# Reshaping a nanobody against flagellar protein FliT

The starting design is a 117-residue nanobody that sits against a mostly helical patch of FliT from Paenibacillus. All structures and binding effects here are computed predictions, not measurements.

Target sequence: MDNLIQELEKLCFAIISRIGEVSYEELLEYTEKRQPVLDKMAIMISENPLTPDQKKGVKNILQNDQEIQSRMIDYKLEASNWLRQRDAVKVQRNAYESSYSFDSMIMDQRK

Starting nanobody: QVQLQESGGGLVQAGGSLRLSCAASGSISSNARLGWYRQAPGKQRELVAVIWGELALYADSVKGRFTISRDNAKNTVYLQMDSLRPEDTAVYYCNALELGRGNINYWGQGTQVTVSS

Co-folded model of the target and the binder:
């Protein structure tokens, strides 16, 4: 359990430290890497005796998970829309299609 | 136009505590990523702590000793530094990243923290 909490915190710290610089592909990779850790933590909290500190840590992370995902999705949608508006004056077709595909996939997966 | 001003730095003995404050002179959205960086002499600037919404995250080197917090009413972010070590000696910078619309980054001028053994 402590290793899972540490792994999640390291993943979150690494991506959030660079959040303004990461590509949509990097966000997809982060989402894919993070989900198995969250799934494993959810199973373990239902089945294992955890210390009070571990329970609090896992509960806080799981309760905040939807908010963290929602904030990342909202940020990338806002950034994508801003880029689309700016690029629509210059070169609209190619950049727009890449950004739109990512945003659509993220919104469909949000819980 | 946001300006960030750090305060609370100084000289402290190893094992001691300091509380850094960073006041913003303009509007920062509630969804801004706020953080503290530090730079020791001869080293690169490193991220120490971030707060984004209710999420607070820390570098491994300070975890369990430092606490980042935010007071939205005062437009201020804090770094409580406990169990200070000589290796925590650095200039500490407040950072605010407004996400979206070009990802606008704001920096403070820094405050010196010196931890003597």
């Amino acid at each position: 359990m402590d290793n899972l909490i540490q792994e999640l915190e390291k993943l979150c710290f690494a991506i959030i430290s660079r959040i303004g610089e990461v590509s949509y592909e990097e966000l997809l990779e982060y989402t894919e890497k993070r989900q198995p850790v969250l799934d494993k933590m959810a199973i373990m909290i239902s089945e294992n005796p955890l210390t009070p500190d571990q329970k609090k840590g896992v509960k806080n992370i799981l309760q905040n998970d939807q908010e963290i995902q929602s904030r990342m999705i909202d940020y990338k949608l806002e950034a994508s829309n801003w880029l689309r508006q700016r690029d629509a004056v210059k070169v609209q077709r190619n950049a727009y299609e890449s950004s739109y595909s990512f945003d659509s996939m993220i919104m469909d997966q949000r819980k | 136009q946001v300006q960030l001003q750090e305060s609370g730095g100084g000289l402290v003995q190893a094992g001691g505590s300091l509380r850094l404050s960073c006041a913003a002179s303009g509007s920062i959205s509630s969804n801004a990523r706020l953080g503290w960086y530090r730079q020791a002499p001869g080293k690169q600037r490193e991220l120490v702590a971030v707060i984004w919404g209710e999420l607070a995250l820390y570098a491994d080197s300070v975890k369990g000793r430092f606490t980042i917090s935010r007071d939205n009413a005062k437009n201020t972010v804090y770094l409580q530094m406990d169990s200070l070590r000589p290796e925590d000696t650095a200039v500490y910078y407040c950072n605010a990243l407004e996400l979206g619309r070009g990802n606008i980054n704001y920096w403070g001028q820094g405050t010196q923290v010196t931890v003597s053994s």

Numbering is sequential along each chain, not an antibody scheme. The binder's L47 and CDR2 loop cover a hydrophobic patch around target F13 and I16. In CDR1, R33 hydrogen-bonds to the backbone of target I16 and S17. CDR3 reaches target I19, G20, Y75 and W82, and framework K63 forms a salt bridge with target E9.

Each trial changes the incumbent, the best binder so far.

## Trial 1: L57A, L97P and N103K

Q: L57 rests on target C12, F13 and I16, L97 grazes I19 and G20, and N103 hydrogen-bonds to G20 and Y75. Are L57A, L97P and N103K likely to make the binder stickier?

A: No, likely far less sticky. No reliable pose emerges, and the three changes cannot be judged separately.

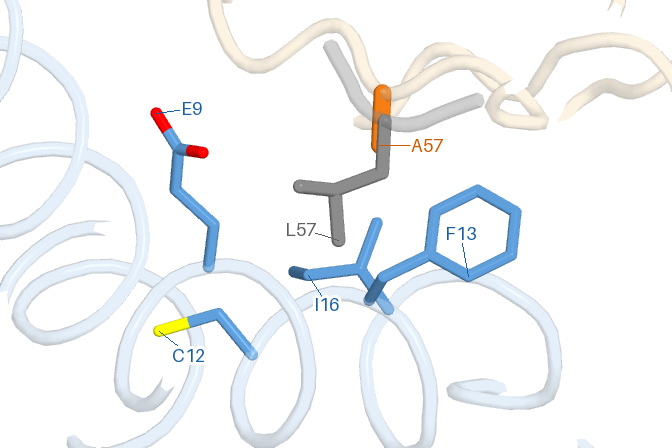
L57A beside target E9, C12, F13 and I16, with the old side chain gray, the new one orange and the target blue. Here and below, any dashes link polar atoms that lie close in one sampled model; the text counts only contacts that most of the models share.

## Trial 2: A56P

Q: A56 has no lasting contact with the target. Is A56P deleterious to binding?

A: Yes, it is predicted to be strongly deleterious. The binder's placement becomes uncertain, perhaps because this version of CDR2 cannot accommodate proline's rigid backbone.

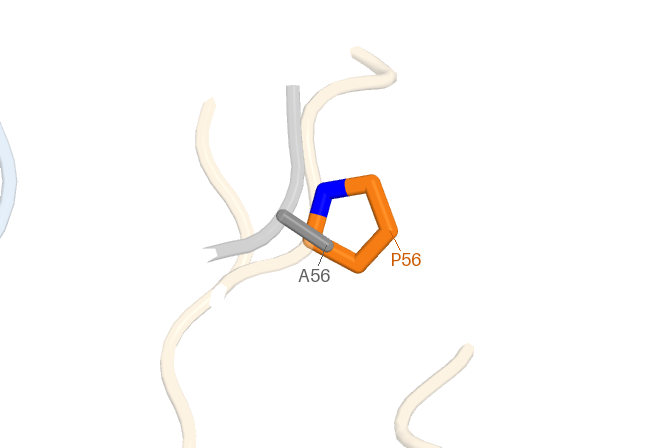
A56P, with no target residue close enough to draw.

## Trial 3: L97Y, G100S and R101S

Q: L97 skims target I19 and G20, G100 skims Y75 and A79, and R101 lies against W82. Do L97Y, G100S and R101S improve or worsen binding?

A: They worsen predicted binding greatly, leaving no dependable pose. Added bulk, lost flexibility or the shortening of R101 could each contribute.

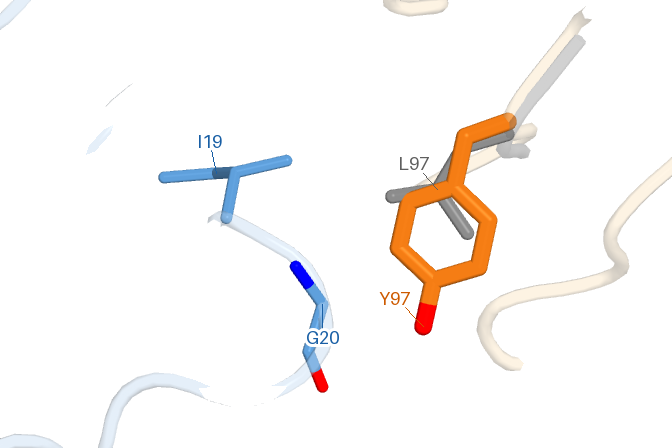
L97Y beside target I19 and G20.

## Trial 4: L55G

Q: L55 leans on target I68. Is L55G favourable or unfavourable for binding?

A: Favourable, by prediction, so it joins the incumbent. G55 only brushes target N60, Q63 and N64, but binder W52 now meets E67 and I68, and the A56 backbone hydrogen-bonds to N60. Binder N31, W52 and L99 lose contacts with target R71, M72 and Y75, respectively. Glycine's small size and flexibility may let CDR2 settle more snugly.

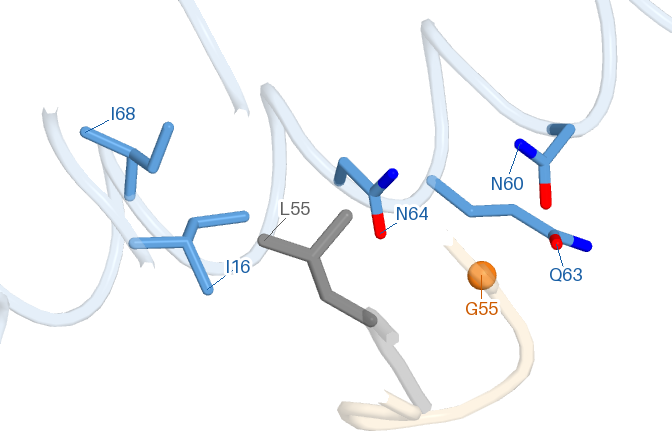
L55G among target I16, N60, Q63, N64 and I68.

## Trial 5: L99P

Q: L99 now sits against target I19 and R71. Thinking about L99P: worth it?

A: Probably not; binding is predicted to fall steeply, with no clear pose. Proline may both sacrifice leucine's packing and distort CDR3.

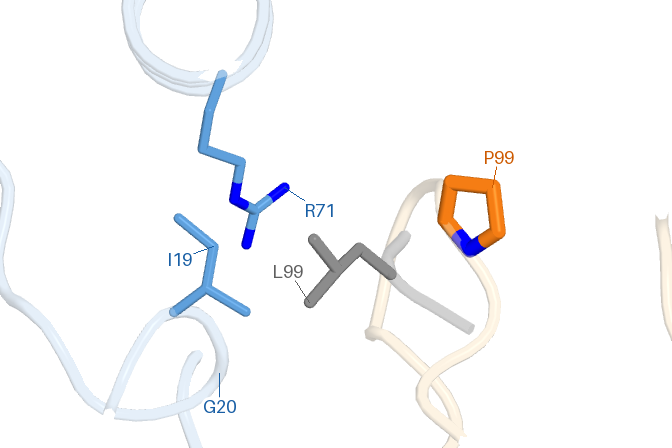
L99P beside target I19, G20 and R71.

## Trial 6: L57W

Q: L57 nestles among target E9, C12, F13 and N64. Is L57W likely to make the binder stickier?

A: No, likely much less sticky. The complex cannot be placed reliably, and tryptophan is plausibly too large for this space.

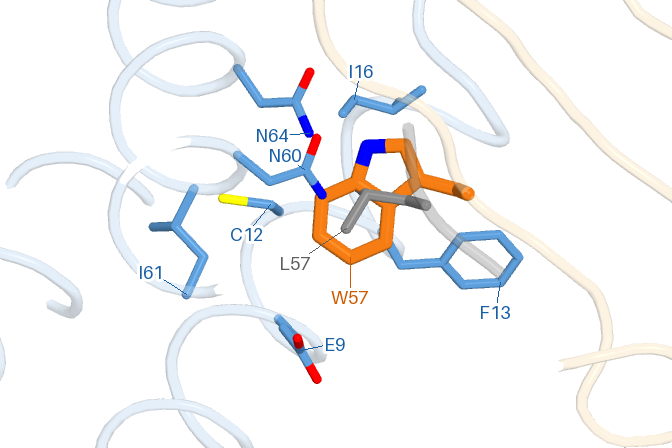
L57W among target E9, C12, F13, I16, N60, I61 and N64.

## Trial 7: E54Q, A56P and L57A

Q: E54 grazes target N60 and Q63, the A56 backbone bonds to N60, and L57 contacts E9, C12, F13 and N64. Is combining E54Q, A56P and L57A deleterious to binding?

A: No, it is predicted to be advantageous, and all three carry forward. P56 rests on target N60, and the G55 and P56 backbones hydrogen-bond to N64. Q54 lightly touches target Q63, as A57 does F13, I16 and N64.

A smaller residue at 57 may let the loop's backbone approach the helix, though no single change can take the credit. A56P and L57A both appear in earlier losing designs, so their neighbours, perhaps the flexible G55, seem to matter.

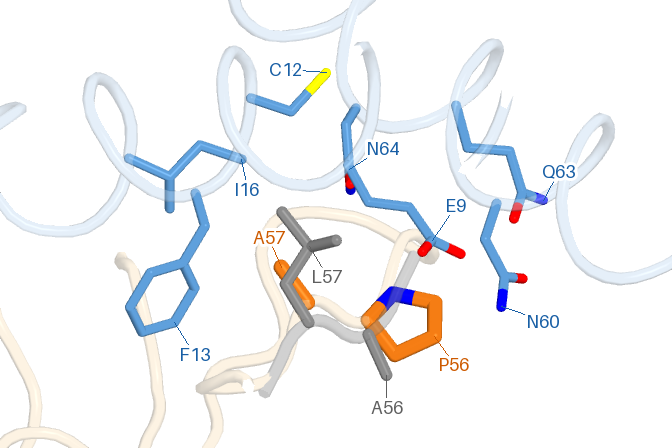
L57A and A56P with target E9, C12, F13, I16, N60, Q63 and N64.

## Trial 8: N103M

Q: N103 hydrogen-bonds to the backbone of target G20. Can you tell me whether N103M improves or worsens binding?

A: It sharply worsens predicted binding. No trustworthy pose remains, possibly because methionine cannot replace the amide's hydrogen bond.

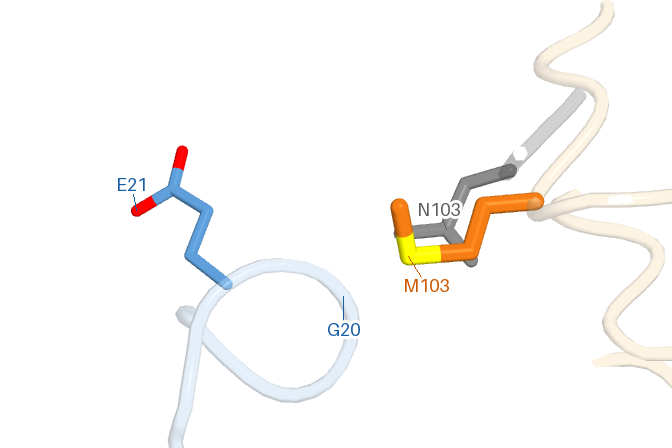
N103M laid onto the earlier design's pose, beside target G20 and E21.

## Trial 9: L97I

Q: L97 makes only glancing contact with target I19 and G20. Is L97I favourable or unfavourable for binding?

A: Very unfavourable, as modelled. I97 has no persistent target contact, and binder G55 loses its bond to target N64. These small shifts do not explain so large a drop.

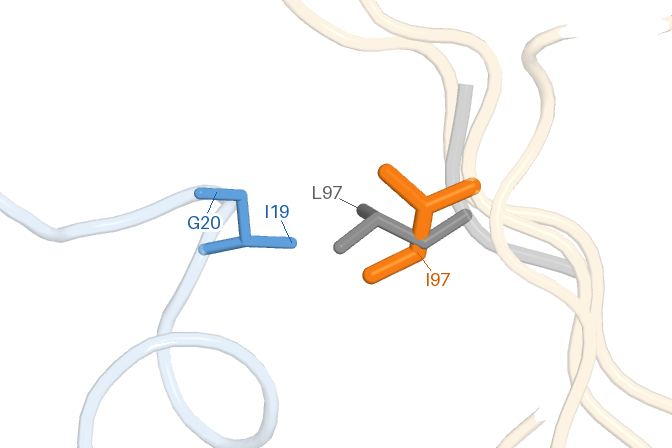
L97I beside target I19 and G20.

## Trial 10: L97V

Q: Thinking about L97V, at the same leucine bordering target I19 and G20. Worth it?

A: Probably not; a large loss of binding is predicted, and the pose is uncertain. Valine, like isoleucine, branches close to the backbone, so leucine's particular shape may help support CDR3.

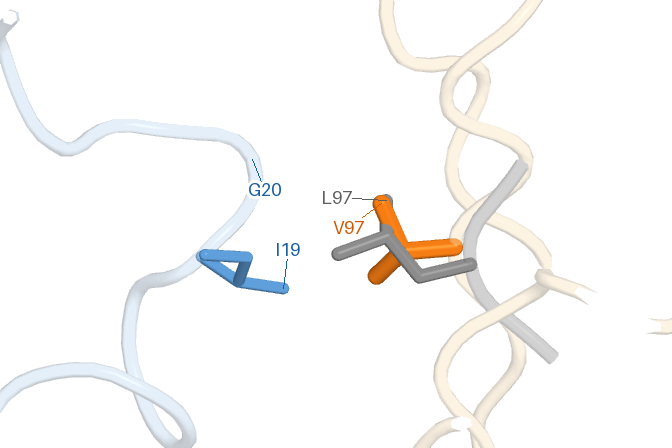
L97V beside target I19 and G20.

## Trial 11: P56Q

Q: P56 rests on target N60, and its backbone bonds to N64. Is P56Q likely to make the binder stickier?

A: Yes, likely stickier, giving a new incumbent. The Q56 backbone hydrogen-bonds to both target N60 and N64. Binder Q54 and A57 settle onto target Q63 and F13, while G55 loses its bond to N64. Replacing proline restores a backbone NH, which may explain the gain better than glutamine's side chain does.

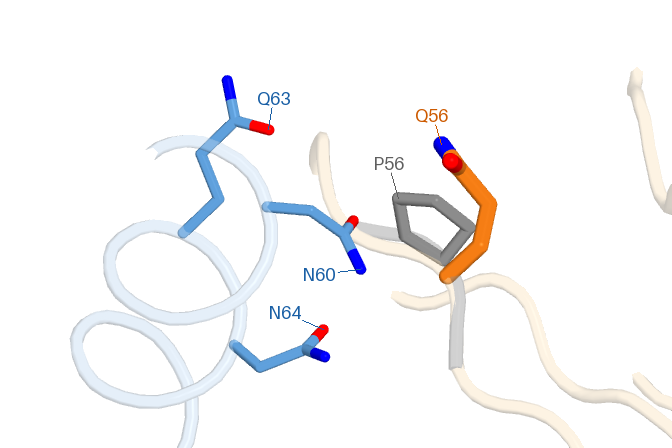
P56Q beside target N60, Q63 and N64.

## Trial 12: N31S, Q54G and A57L

Q: N31 has no stable target contact, while Q54 meets target Q63 and A57 meets F13. Are N31S, Q54G and A57L deleterious to binding?

A: Yes, severely so in the prediction. S31 stays unengaged, G54 only skims target N60 and Q63, and L57 contacts E9, C12, F13 and N64. Binder Q56 loses its bond to N64. Leucine may prop the loop away, but its effect is not isolated.

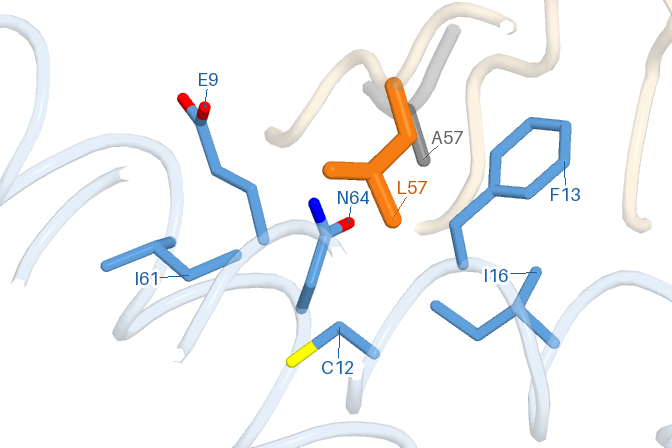
A57L among target E9, C12, F13, I16, I61 and N64.

## Trial 13: G55A, L99F and G100A

Q: G55 brushes target N60, Q63 and N64, L99 lies on I19 and R71, and G100 grazes R71. Do G55A, L99F and G100A improve or worsen binding?

A: They greatly worsen computed binding. A55 meets target E67, F99 meets I19 and Y75, and A100 skims E78 and W82. Binder W52 gains target R71, Q54 moves from Q63 to bond with E67, and Q56 loses its bond to N60. Together, the larger side chains may push the binder out of its better seating.

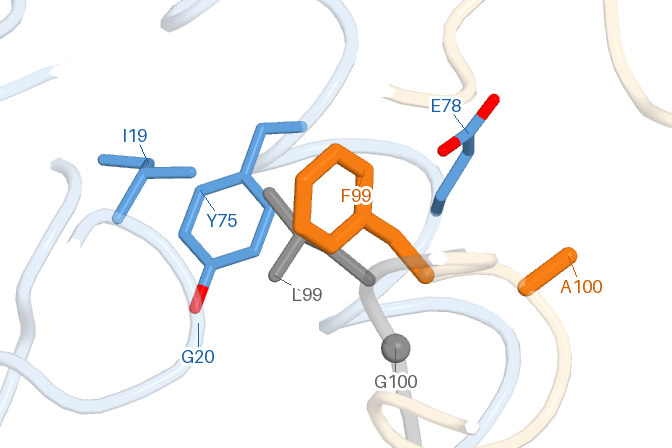
L99F and G100A with target I19, G20, Y75 and E78, the old binder laid onto the new pose.

## Trial 14: A57N, A59D and N103Y

Q: A57 and A59 sit on target F13, and N103 bonds to G20. Are A57N, A59D and N103Y favourable or unfavourable for binding?

A: Highly unfavourable, by prediction, with no convincing pose. Polar groups beside the greasy F13 ring could be responsible, as could losing the N103 amide.

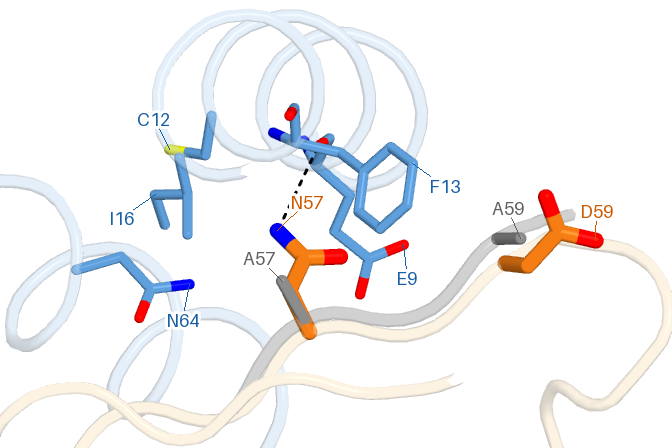
A57N and A59D with target E9, C12, F13, I16 and N64.

## Trial 15: R33K, Q54Y and G100S

Q: R33 bonds to target I16 and S17, Q54 rests on Q63, and G100 grazes R71. Thinking about R33K, Q54Y and G100S: worth it?

A: Probably not; binding is predicted to fall. K33 keeps the bond to target I16 and touches I19, but misses S17. Y54 stays on target Q63, and S100 has no regular partner. Binder N103 gains packing against target G20, while A57 loses it against F13. Lysine may bridge the backbone less well than arginine's forked tip, though the other changes could contribute.

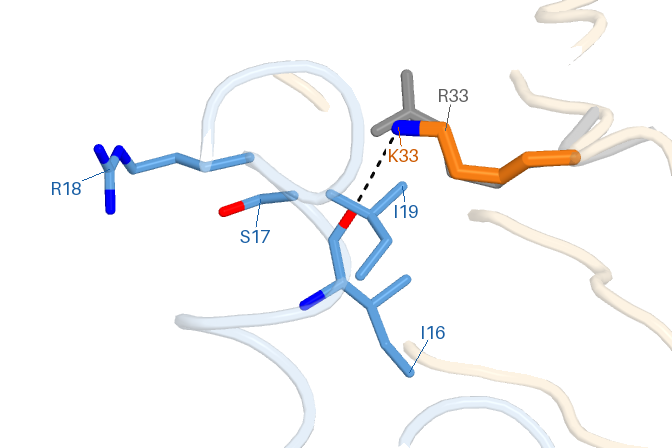
R33K beside target I16, S17, R18 and I19.

## Trial 16: L97Y

Q: L97 still just reaches target I19 and G20. Is L97Y alone likely to make the binder stickier?

A: No, likely far less sticky, and no reliable pose appears. With isoleucine, valine and tyrosine all faring poorly, this position seems to need leucine's shape, though its target contacts do not show why.

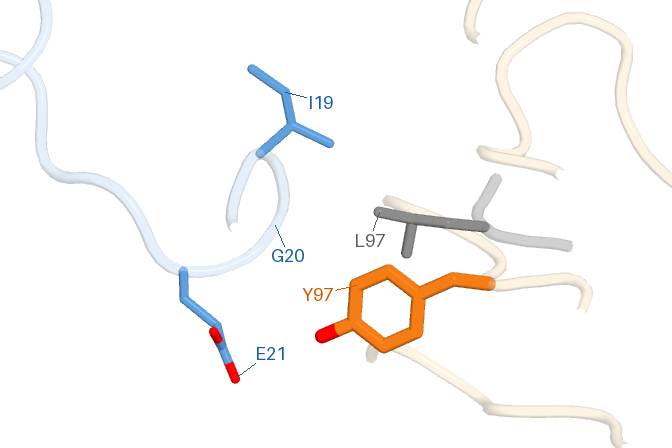
L97Y beside target I19, G20 and E21.

## The final design: E54Q, L55G, A56Q and L57A

The best design comes from trial 11. It has a confidently modelled interface and is predicted to bind far better than the start, with every retained change in CDR2.

Final nanobody: QVQLQESGGGLVQAGGSLRLSCAASGSISSNARLGWYRQAPGKQRELVAVIWGQGQAYADSVKGRFTISRDNAKNTVYLQMDSLRPEDTAVYYCNALELGRGNINYWGQGTQVTVSS

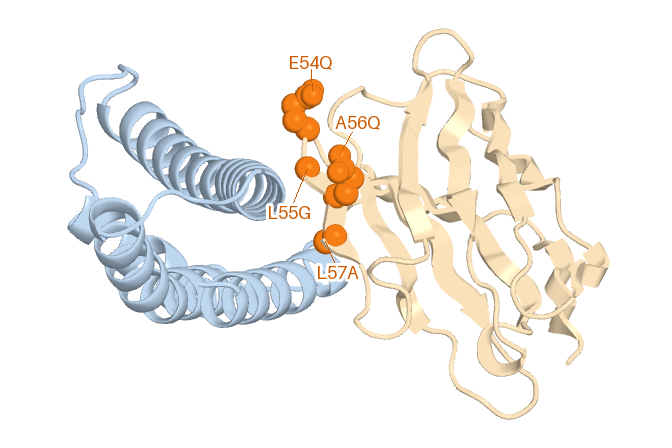
The final complex, with the target pale blue, the binder pale orange and side chains that differ from the start as orange spheres.

## What FliT wants from a binder

The predictions favour nonpolar cover for target F13, I16, I19 and I68, supplied by binder L47, V50, W52, A57, A59 and L99. Polar anchors surround it: binder R33 and N103 hydrogen-bond to the target's backbone, and K63 pairs with target E9.

In CDR2, they favour making room. The best combination has glycine at 55 and alanine at 57, with Q54 against target Q63 and the Q56 backbone bonded to N60 and N64.

They disfavour tryptophan at binder position 57, proline at 99, methionine at 103 and every tested replacement of L97. Less certainly, since these come from combined changes, they argue against polar residues facing target F13, added bulk at binder positions 55 and 99, and lysine in place of R33.